The binder covers a patch of a DUF4276 family protein from Chlorobiales where two helical stretches and their neighbouring loops come together. Valine, isoleucine and tyrosine side chains give this surface a nonpolar part, accompanied by lysines and by polar groups available for hydrogen bonding.

Target sequence: MRRKRLFIWVEGHDDILFFNKIIRPIFRRRYDVVEVRQYAQMKKHKLEKLLLSLEELQADCLVVADIDFHPCVTSKKQYLSYRFPSVPPEKFVVVIQEIESWYLAGLTANRSKTLGVAPVRSTNQITKEIFIELKPRNHTKLGFMLEILKRYSIHTATQRNGSFKYFMNKHLLWSKDDHVTAG

The starting design was a minibinder of 65 residues: MLSDEELVKKFAKMDFEEVKKELEKLGYDIPDDEIFELMDSFGNIKKAKKLLKKYMKESKEKQKQ

Modelled complex:
Amino acid sequence: MRRKRLFIWVEGHDDILFFNKIIRPIFRRRYDVVEVRQYAQMKKHKLEKLLLSLEELQADCLVVADIDFHPCVTSKKQYLSYRFPSVPPEKFVVVIQEIESWYLAGLTANRSKTLGVAPVRSTNQITKEIFIELKPRNHTKLGFMLEILKRYSIHTATQRNGSFKYFMNKHLLWSKDDHVTAG
Amino acid sequence: MLSDEELVKKFAKMDFEEVKKELEKLGYDIPDDEIFELMDSFGNIKKAKKLLKKYMKESKEKQKQ
Repeated sequence: MRRKRLFIWVEGHDDILFFNKIIRPIFRRRYDVVEVRQYAQMKKHKLEKLLLSLEELQADCLVVADIDFHPCVTSKKQYLSYRFPSVPPEKFVVVIQEIESWYLAGLTANRSKTLGVAPVRSTNQITKEIFIELKPRNHTKLGFMLEILKRYSIHTATQRNGSFKYFMNKHLLWSKDDHVTAG
Repeated sequence: MLSDEELVKKFAKMDFEEVKKELEKLGYDIPDDEIFELMDSFGNIKKAKKLLKKYMKESKEKQKQ
């Protein structure tokens, strides 16, 4: 029996924490192995060799990137296609604006009160800089992120961040499960 | 008035907030996740036109309710 493998390639450490805690457990329902790996600071040729070896193992992959300074999703995906030429475009996941927006999206109203954080209705415009401004002064950025992850709400997150909701629907088939769990 | 293809080409150069505002100016209230799906499709003009037409129609139907 062939083991089903998924590799989720992410930019940095904050992405690794989020994906390991929130996303990996959901993918483990369909995959025997789910690994979250960082691609930041890797040279293009080294990363391409790794991706080609994963194809030989018949492993699935996703490549996650923030939109960053790119003016639109089309521009970001063109850049990703240049950097990851062996990856089909449908495997690219573009985060709007940055992973911090996905963190905040899952912070429930009750947890916001507990942590002393102003509530937000939408995180679509949350940048790294805005995240730092919202962070409680008595927490480090990492400490605040870990507190968010402890009681993260996927349902709340899909209501507050459109790129996260799209990701969940597309790659985790979340909208089909919403109708079952809405009770 | 721009054709569906002209709209897709225009939107393909925009970020999320710009696309959302332009759709609102045209009278459409499209959910954020559907806007992100549109933006993800702009590399395939045929698919993007089909999605845009679908979501614009659905928006108008919701507004009648």

All structures here were predicted, and every statement about binding comes from a computed assessment of their interfaces, not from measurement.

In the starting model, the binder's third helix supplied most of the interface. Its F36 lay against target I96, G162, S163 and Y166, its M39 against target V73, and its E37 against target Y166. Binder D33 formed a salt bridge with target K165, while D40 paired with target K77 and K170 and hydrogen bonded to Y166. A polar target loop was also engaged, N124 by binder F16 and D32, and Q125 by binder E17. Each step mutated the best design so far, the incumbent, and was judged against it.

The first step, A12->H + K13->F, was predicted to weaken binding. Both positions lie in the binder's first helix, where A12 had grazed target C72 and T74, and K13 target P71 and C72. The variant could not be placed reliably, so whether the rings crowded this edge remained unclear.

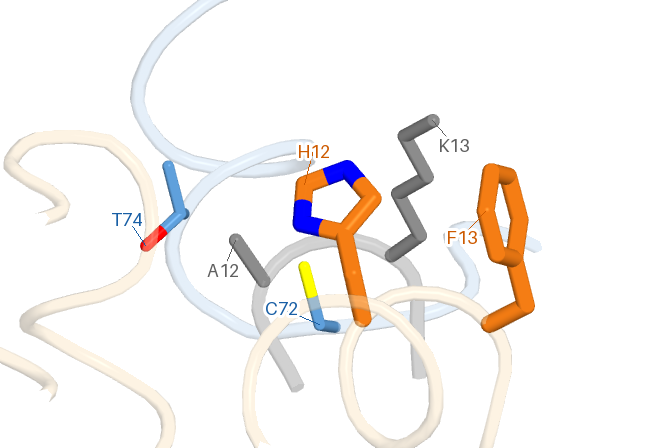
A12->H + K13->F beside target C72 and T74, with old side chains in gray, new ones in orange and target residues in blue. Here and below, any dashes link polar atoms that lie close in one sampled model; the description keeps to bonds found in a majority of the models.

With D32->E + F42->I, the modelled interface deteriorated sharply. Binder D32 had hydrogen bonded to target N124, and F42, in the loop after the third helix, had brushed target T74. A longer acid might misplace that hydrogen bond, but no dependable pose emerged, and the loss of the ring could also have mattered.

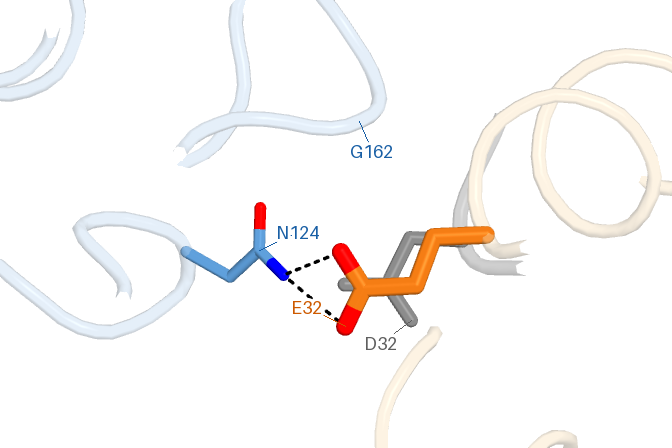
D32->E with target N124 and G162.

K13->G + F36->Y was expected to reduce affinity greatly. Binder K13 was peripheral, whereas F36 sat centrally, against target I96 and Y166. Tyrosine adds a hydroxyl that needs room and a polar partner, and glycine tends to destabilize helices. Either could be responsible, since the new contacts were uncertain.

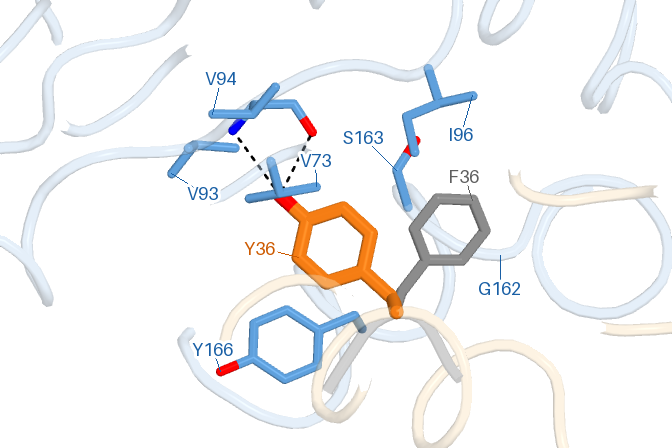
F36->Y among target V73, V94, I96, G162, S163 and Y166.

Next came E17->K + D40->G, predicted to be severely damaging. Binder E17 had hydrogen bonded to target Q125, and D40 had engaged target K77, K170 and Y166. The variant had no trustworthy placement, but glycine cannot form salt bridges, and both mutations make the binder less negative opposite a surface bearing several lysines.

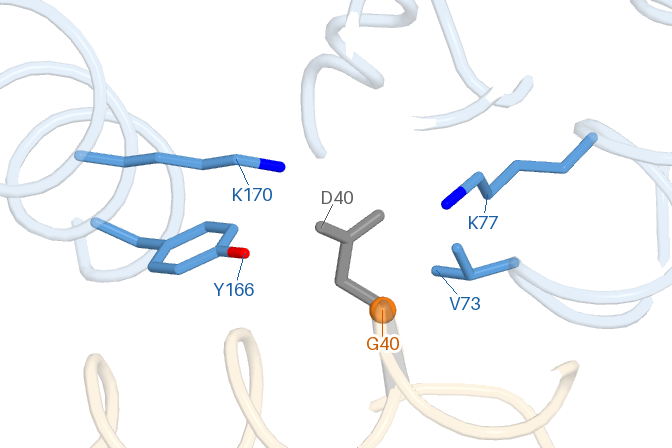
D40->G, laid onto the earlier design's pose, with target V73, K77, Y166 and K170.

The fifth step, K13->V + D40->E, was predicted to weaken binding substantially. Glutamate preserved the charge with which binder D40 had met target K77 and K170, yet the complex became poorly defined. This suggests that the reach of the acid matters, although valine, a poor helix former, may have contributed at position 13.

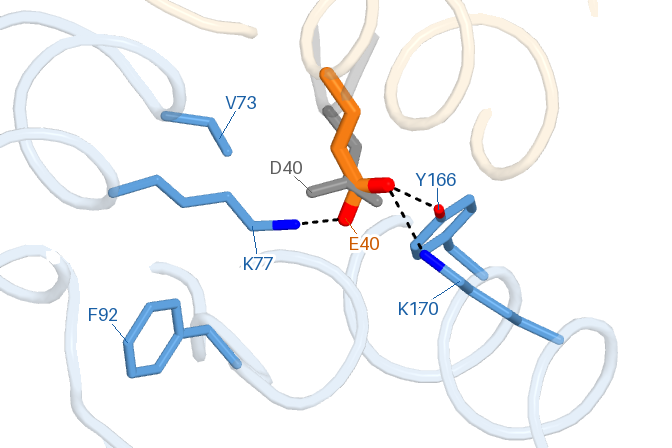
D40->E near target V73, K77, F92, Y166 and K170.

A large loss of affinity was expected from D33->K + F36->Y. The first mutation put a positive charge where binder D33 had paired with target K165, and the second enlarged the central ring. Repulsion and crowding are both plausible, though there was no reliable geometry to check them against.

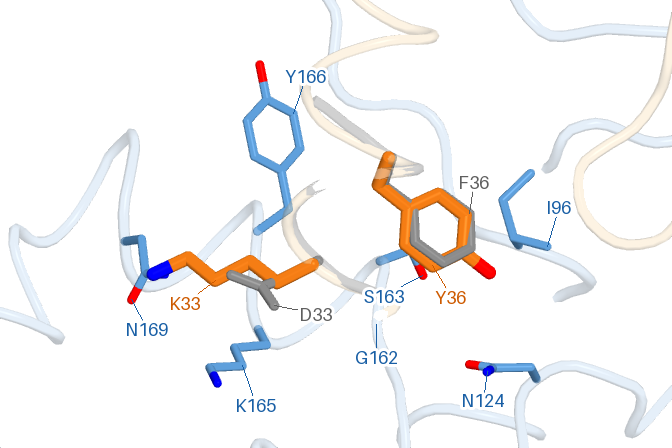
D33->K + F36->Y, laid onto the earlier design's pose, with target I96, G162, S163, K165, Y166 and N169.

After K13->R + F42->Y, the modelled interface deteriorated. The original side chains had made only glancing contact, binder K13 with target P71 and C72, and F42 with target T74. Such light contacts do not explain why these conservative mutations left the binder's position uncertain. The starting design remained the incumbent.

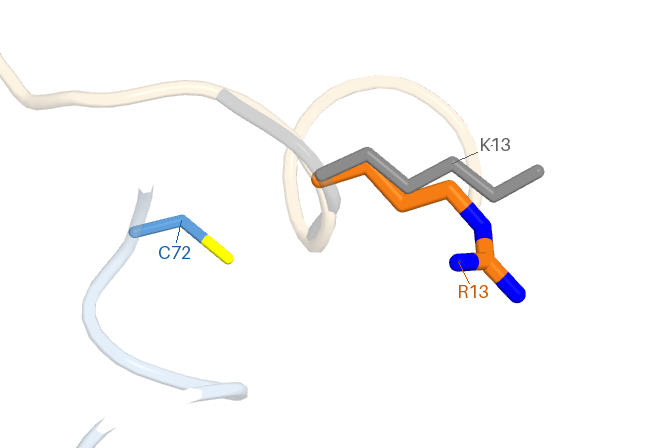
K13->R next to target C72.

D15->P + F42->Y was predicted to strengthen binding. Binder Y42 now rested against target T74, which phenylalanine had only brushed, while P15, in the loop between the first two helices, kept a faint contact with target P71. Elsewhere, binder D33 gained a hydrogen bond to target N169, and E17 lost its bond to target Q125.

Proline may have steadied its loop by restricting the backbone, and tyrosine may have helped through closer packing. Neither was tested alone, and Y42 had also been part of the preceding, unfavorable pair. Both mutations were carried forward in the new incumbent.

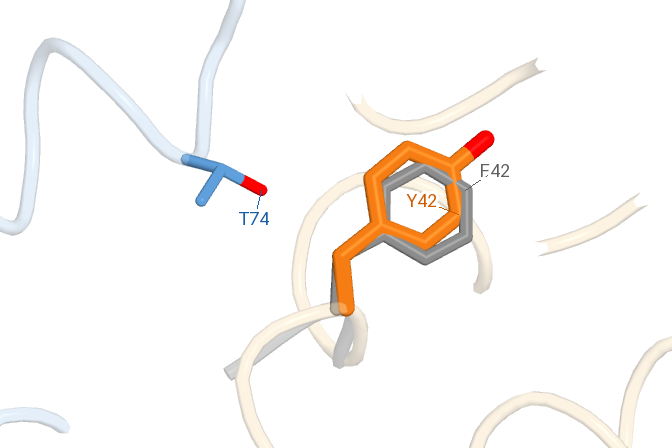
F42->Y beside target T74.

On this background, E17->Q + G43->E was expected to reduce affinity markedly. Binder E17, in the second helix, had leaned on target Q125, and loop residue G43 had no persistent partner. Replacing glycine can strain a turn, but without a credible pose the cause stayed open.

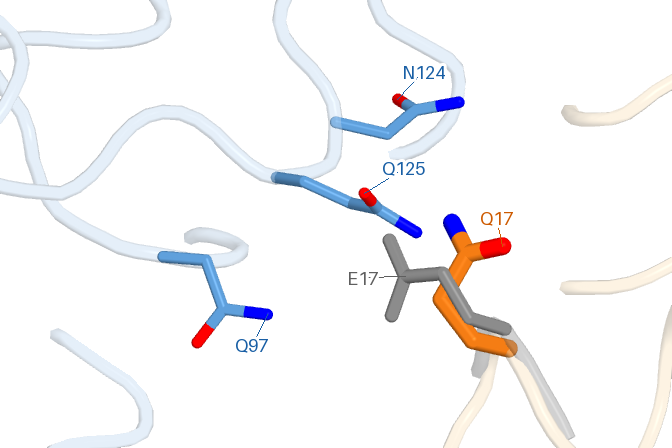
E17->Q with target Q97, N124 and Q125.

The tenth step, D32->K + D40->Y, was predicted to be highly damaging. It removed the binder carboxylates that had bonded to target N124 and paired with target K77 and K170. Neither lysine nor tyrosine can complement a positive charge as aspartate does, which may be why the binder found no settled position.

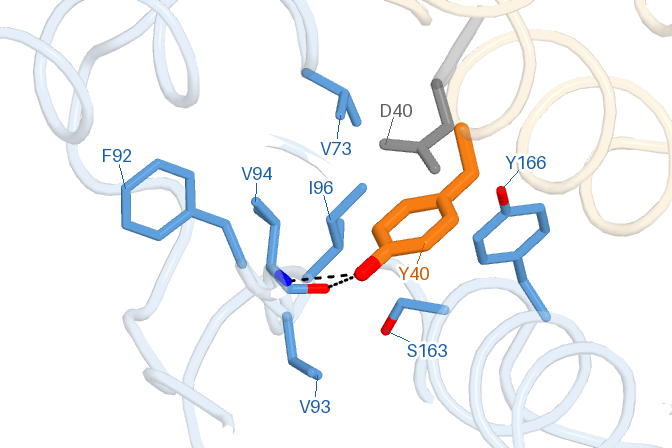
D40->Y among target V73, F92, V94, I96, S163 and Y166.

D32->E + Y42->R made the modelled interface deteriorate badly. The short acid facing target N124 was again lengthened, and the ring lying on target T74 became a flexible, positive side chain. The new contacts could not be established. As in the second step, positions 32 and 42 changed together, so their effects could not be separated.

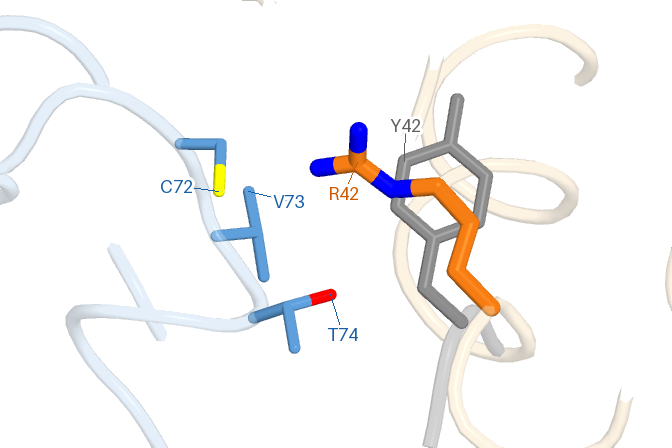
Y42->R alongside target C72, V73 and T74.

For A12->V + M14->F, the prediction was much weaker binding. Binder A12 had only skimmed target C72 and T74, and loop residue M14 target P71 and C72. These contacts do not account for so large a loss, and the variant's placement was unreliable. A branched side chain may suit the first helix poorly.

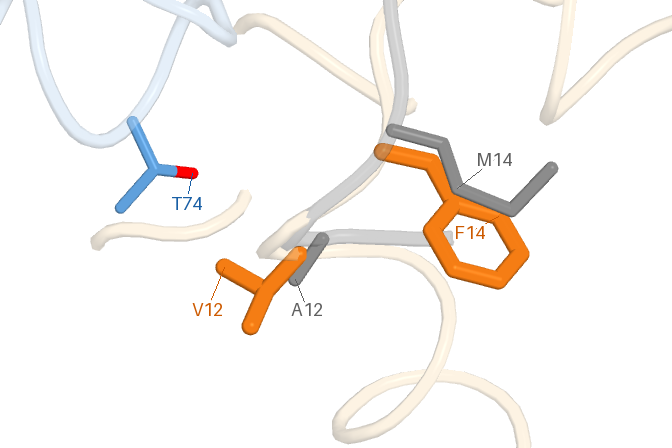
A12->V + M14->F near target T74.

D32->N + E37->K was expected to cause a steep reduction in affinity. Binder D32 had bonded to target N124, and E37 had lain along target Y166. Although no convincing complex emerged, neutralizing one acid and reversing another plausibly made the third helix a poorer electrostatic match for the target's lysines.

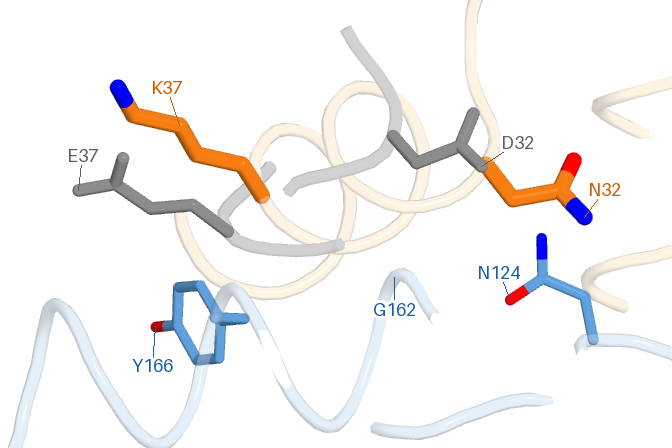
D32->N + E37->K with target N124, G162 and Y166.

The pair M39->F + D40->E was predicted to be very damaging. Binder M39 had fitted against target V73, where a rigid ring might adapt less easily, and D40 had held target K77, K170 and Y166. The resulting arrangement was uncertain. Both variants containing E40 had now fared poorly, which casts suspicion on the longer acid without isolating it.

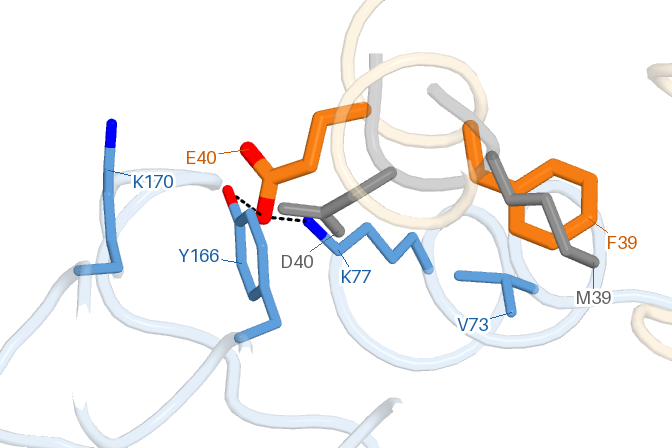
M39->F + D40->E facing target V73, K77, Y166 and K170.

In the fifteenth step, K13->M + D33->N was predicted to weaken binding. Binder M13 settled against target C72, the backbone of A12 hydrogen bonded to target T74, and E17 recovered its bond to target Q125. Binder N33 still lay against target K165 and Y166, but the salt bridge to K165 and the hydrogen bond to N169 were gone. Since asparagine is close to aspartate in shape, the likeliest reading is that losing the charge outweighed the gains at the edge.

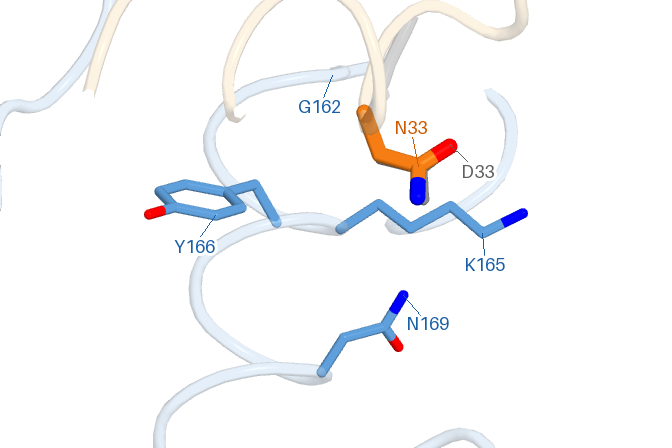
D33->N beside target G162, K165, Y166 and N169.

M14->W + F36->V was expected to enhance affinity greatly. Binder W14 only grazed target P71 and C72, as methionine had. V36 kept the contacts with target I96, G162, S163 and Y166, while giving up those that F36 had made with target V73 and V94 in the incumbent.

The contacts alone do not explain the gain. A smaller nonpolar side chain may let the third helix seat more comfortably, or tryptophan may stabilize the binder's own fold, and the credit cannot be divided between them. This variant became the incumbent.

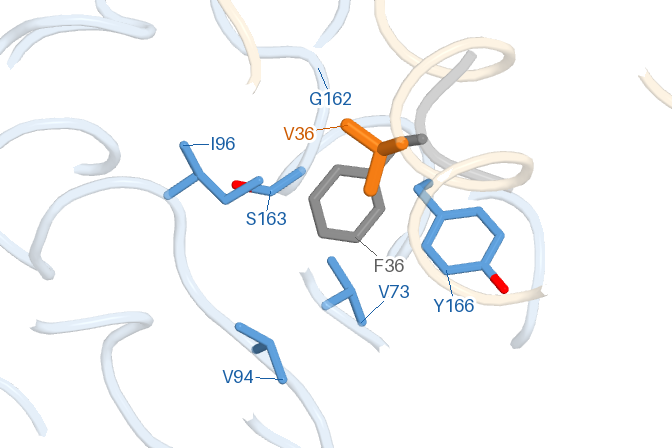
F36->V among target V73, V94, I96, G162, S163 and Y166.

With W14->M + V36->Y, the modelled interface deteriorated considerably. The restored M14 hardly reached target P71. Binder Y36 touched target V73 and hydrogen bonded to the backbone of V94, but lost contact with G162. Binder F16 picked up target I96, whereas D40 lost both its hydrogen bond and its packing with target Y166. The large ring may therefore have made its new bond at a neighbour's expense. That would fit the poor showing of every Y36 variant, although each carried a second mutation.

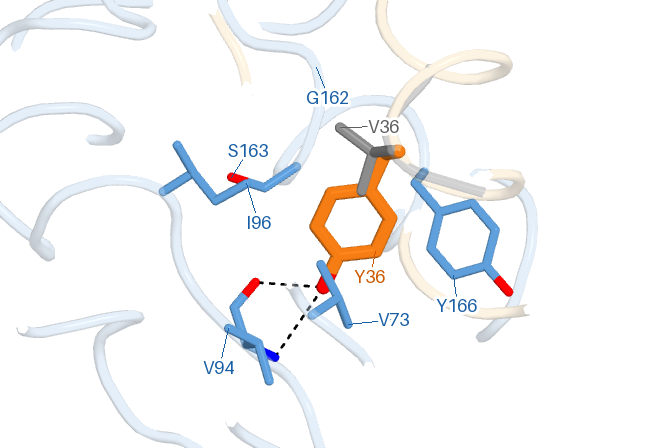
V36->Y among target V73, V94, I96, G162, S163 and Y166.

E17->Q + G43->E, now applied to the incumbent containing W14 and V36, was expected to reduce affinity. Binder Q17 lay against target Q125 just as glutamate had. Where G43 had merely brushed target T74, E43 packed against T74 and Q78 and hydrogen bonded to the latter. These added contacts leave the loss unexplained, though a cost in loop conformation or in the charge at position 17 would fit both appearances of this pair.

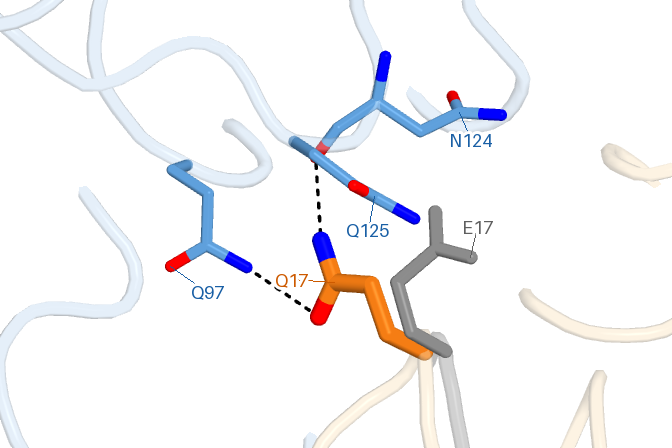
E17->Q near target Q97, N124 and Q125.

The best design overall came from the sixteenth step. It carried M14->W + D15->P + F36->V + F42->Y and was predicted to bind far more strongly than the starting design, with a confidently modelled interface.

Final sequence: MLSDEELVKKFAKWPFEEVKKELEKLGYDIPDDEIVELMDSYGNIKKAKKLLKKYMKESKEKQKQ

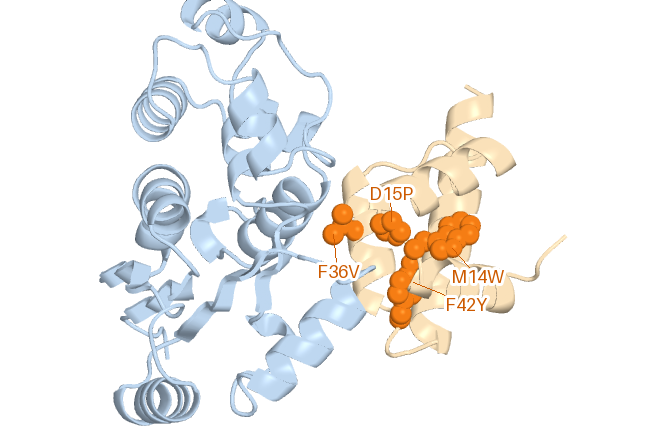
The whole final complex, with the target in pale blue, the binder in pale orange and the side chains that differ from the start as orange spheres.

For this target, the predictions favor a binder helix with a compact nonpolar centre flanked by acids. In the best model, binder V36 sat against target I96, G162, S163 and Y166, and the flexible M39 lay on target C72 and V73, with backbone hydrogen bonds to V73 and T74. Aspartates were preferred at binder position 32 for target N124, at 33 for target K165 and N169, and at 40 for target K77 and Y166, with binder E37 also resting on Y166. Around this helix, binder F16 and E17 covered target N124 and Q125, and the aromatic Y42 covered target C72 and T74. Binder W14 and P15 accompanied the predicted gains while making little contact themselves.

Because the mutations came in pairs, the cautions for single positions are inferences. The predictions argue against neutralizing or reversing the interface acids, lengthening binder D32 or D40, placing tyrosine at 36, or giving up the ring at 42. They favor keeping the central salt bridges and a close fit against target Y166 over adding contacts around the rim.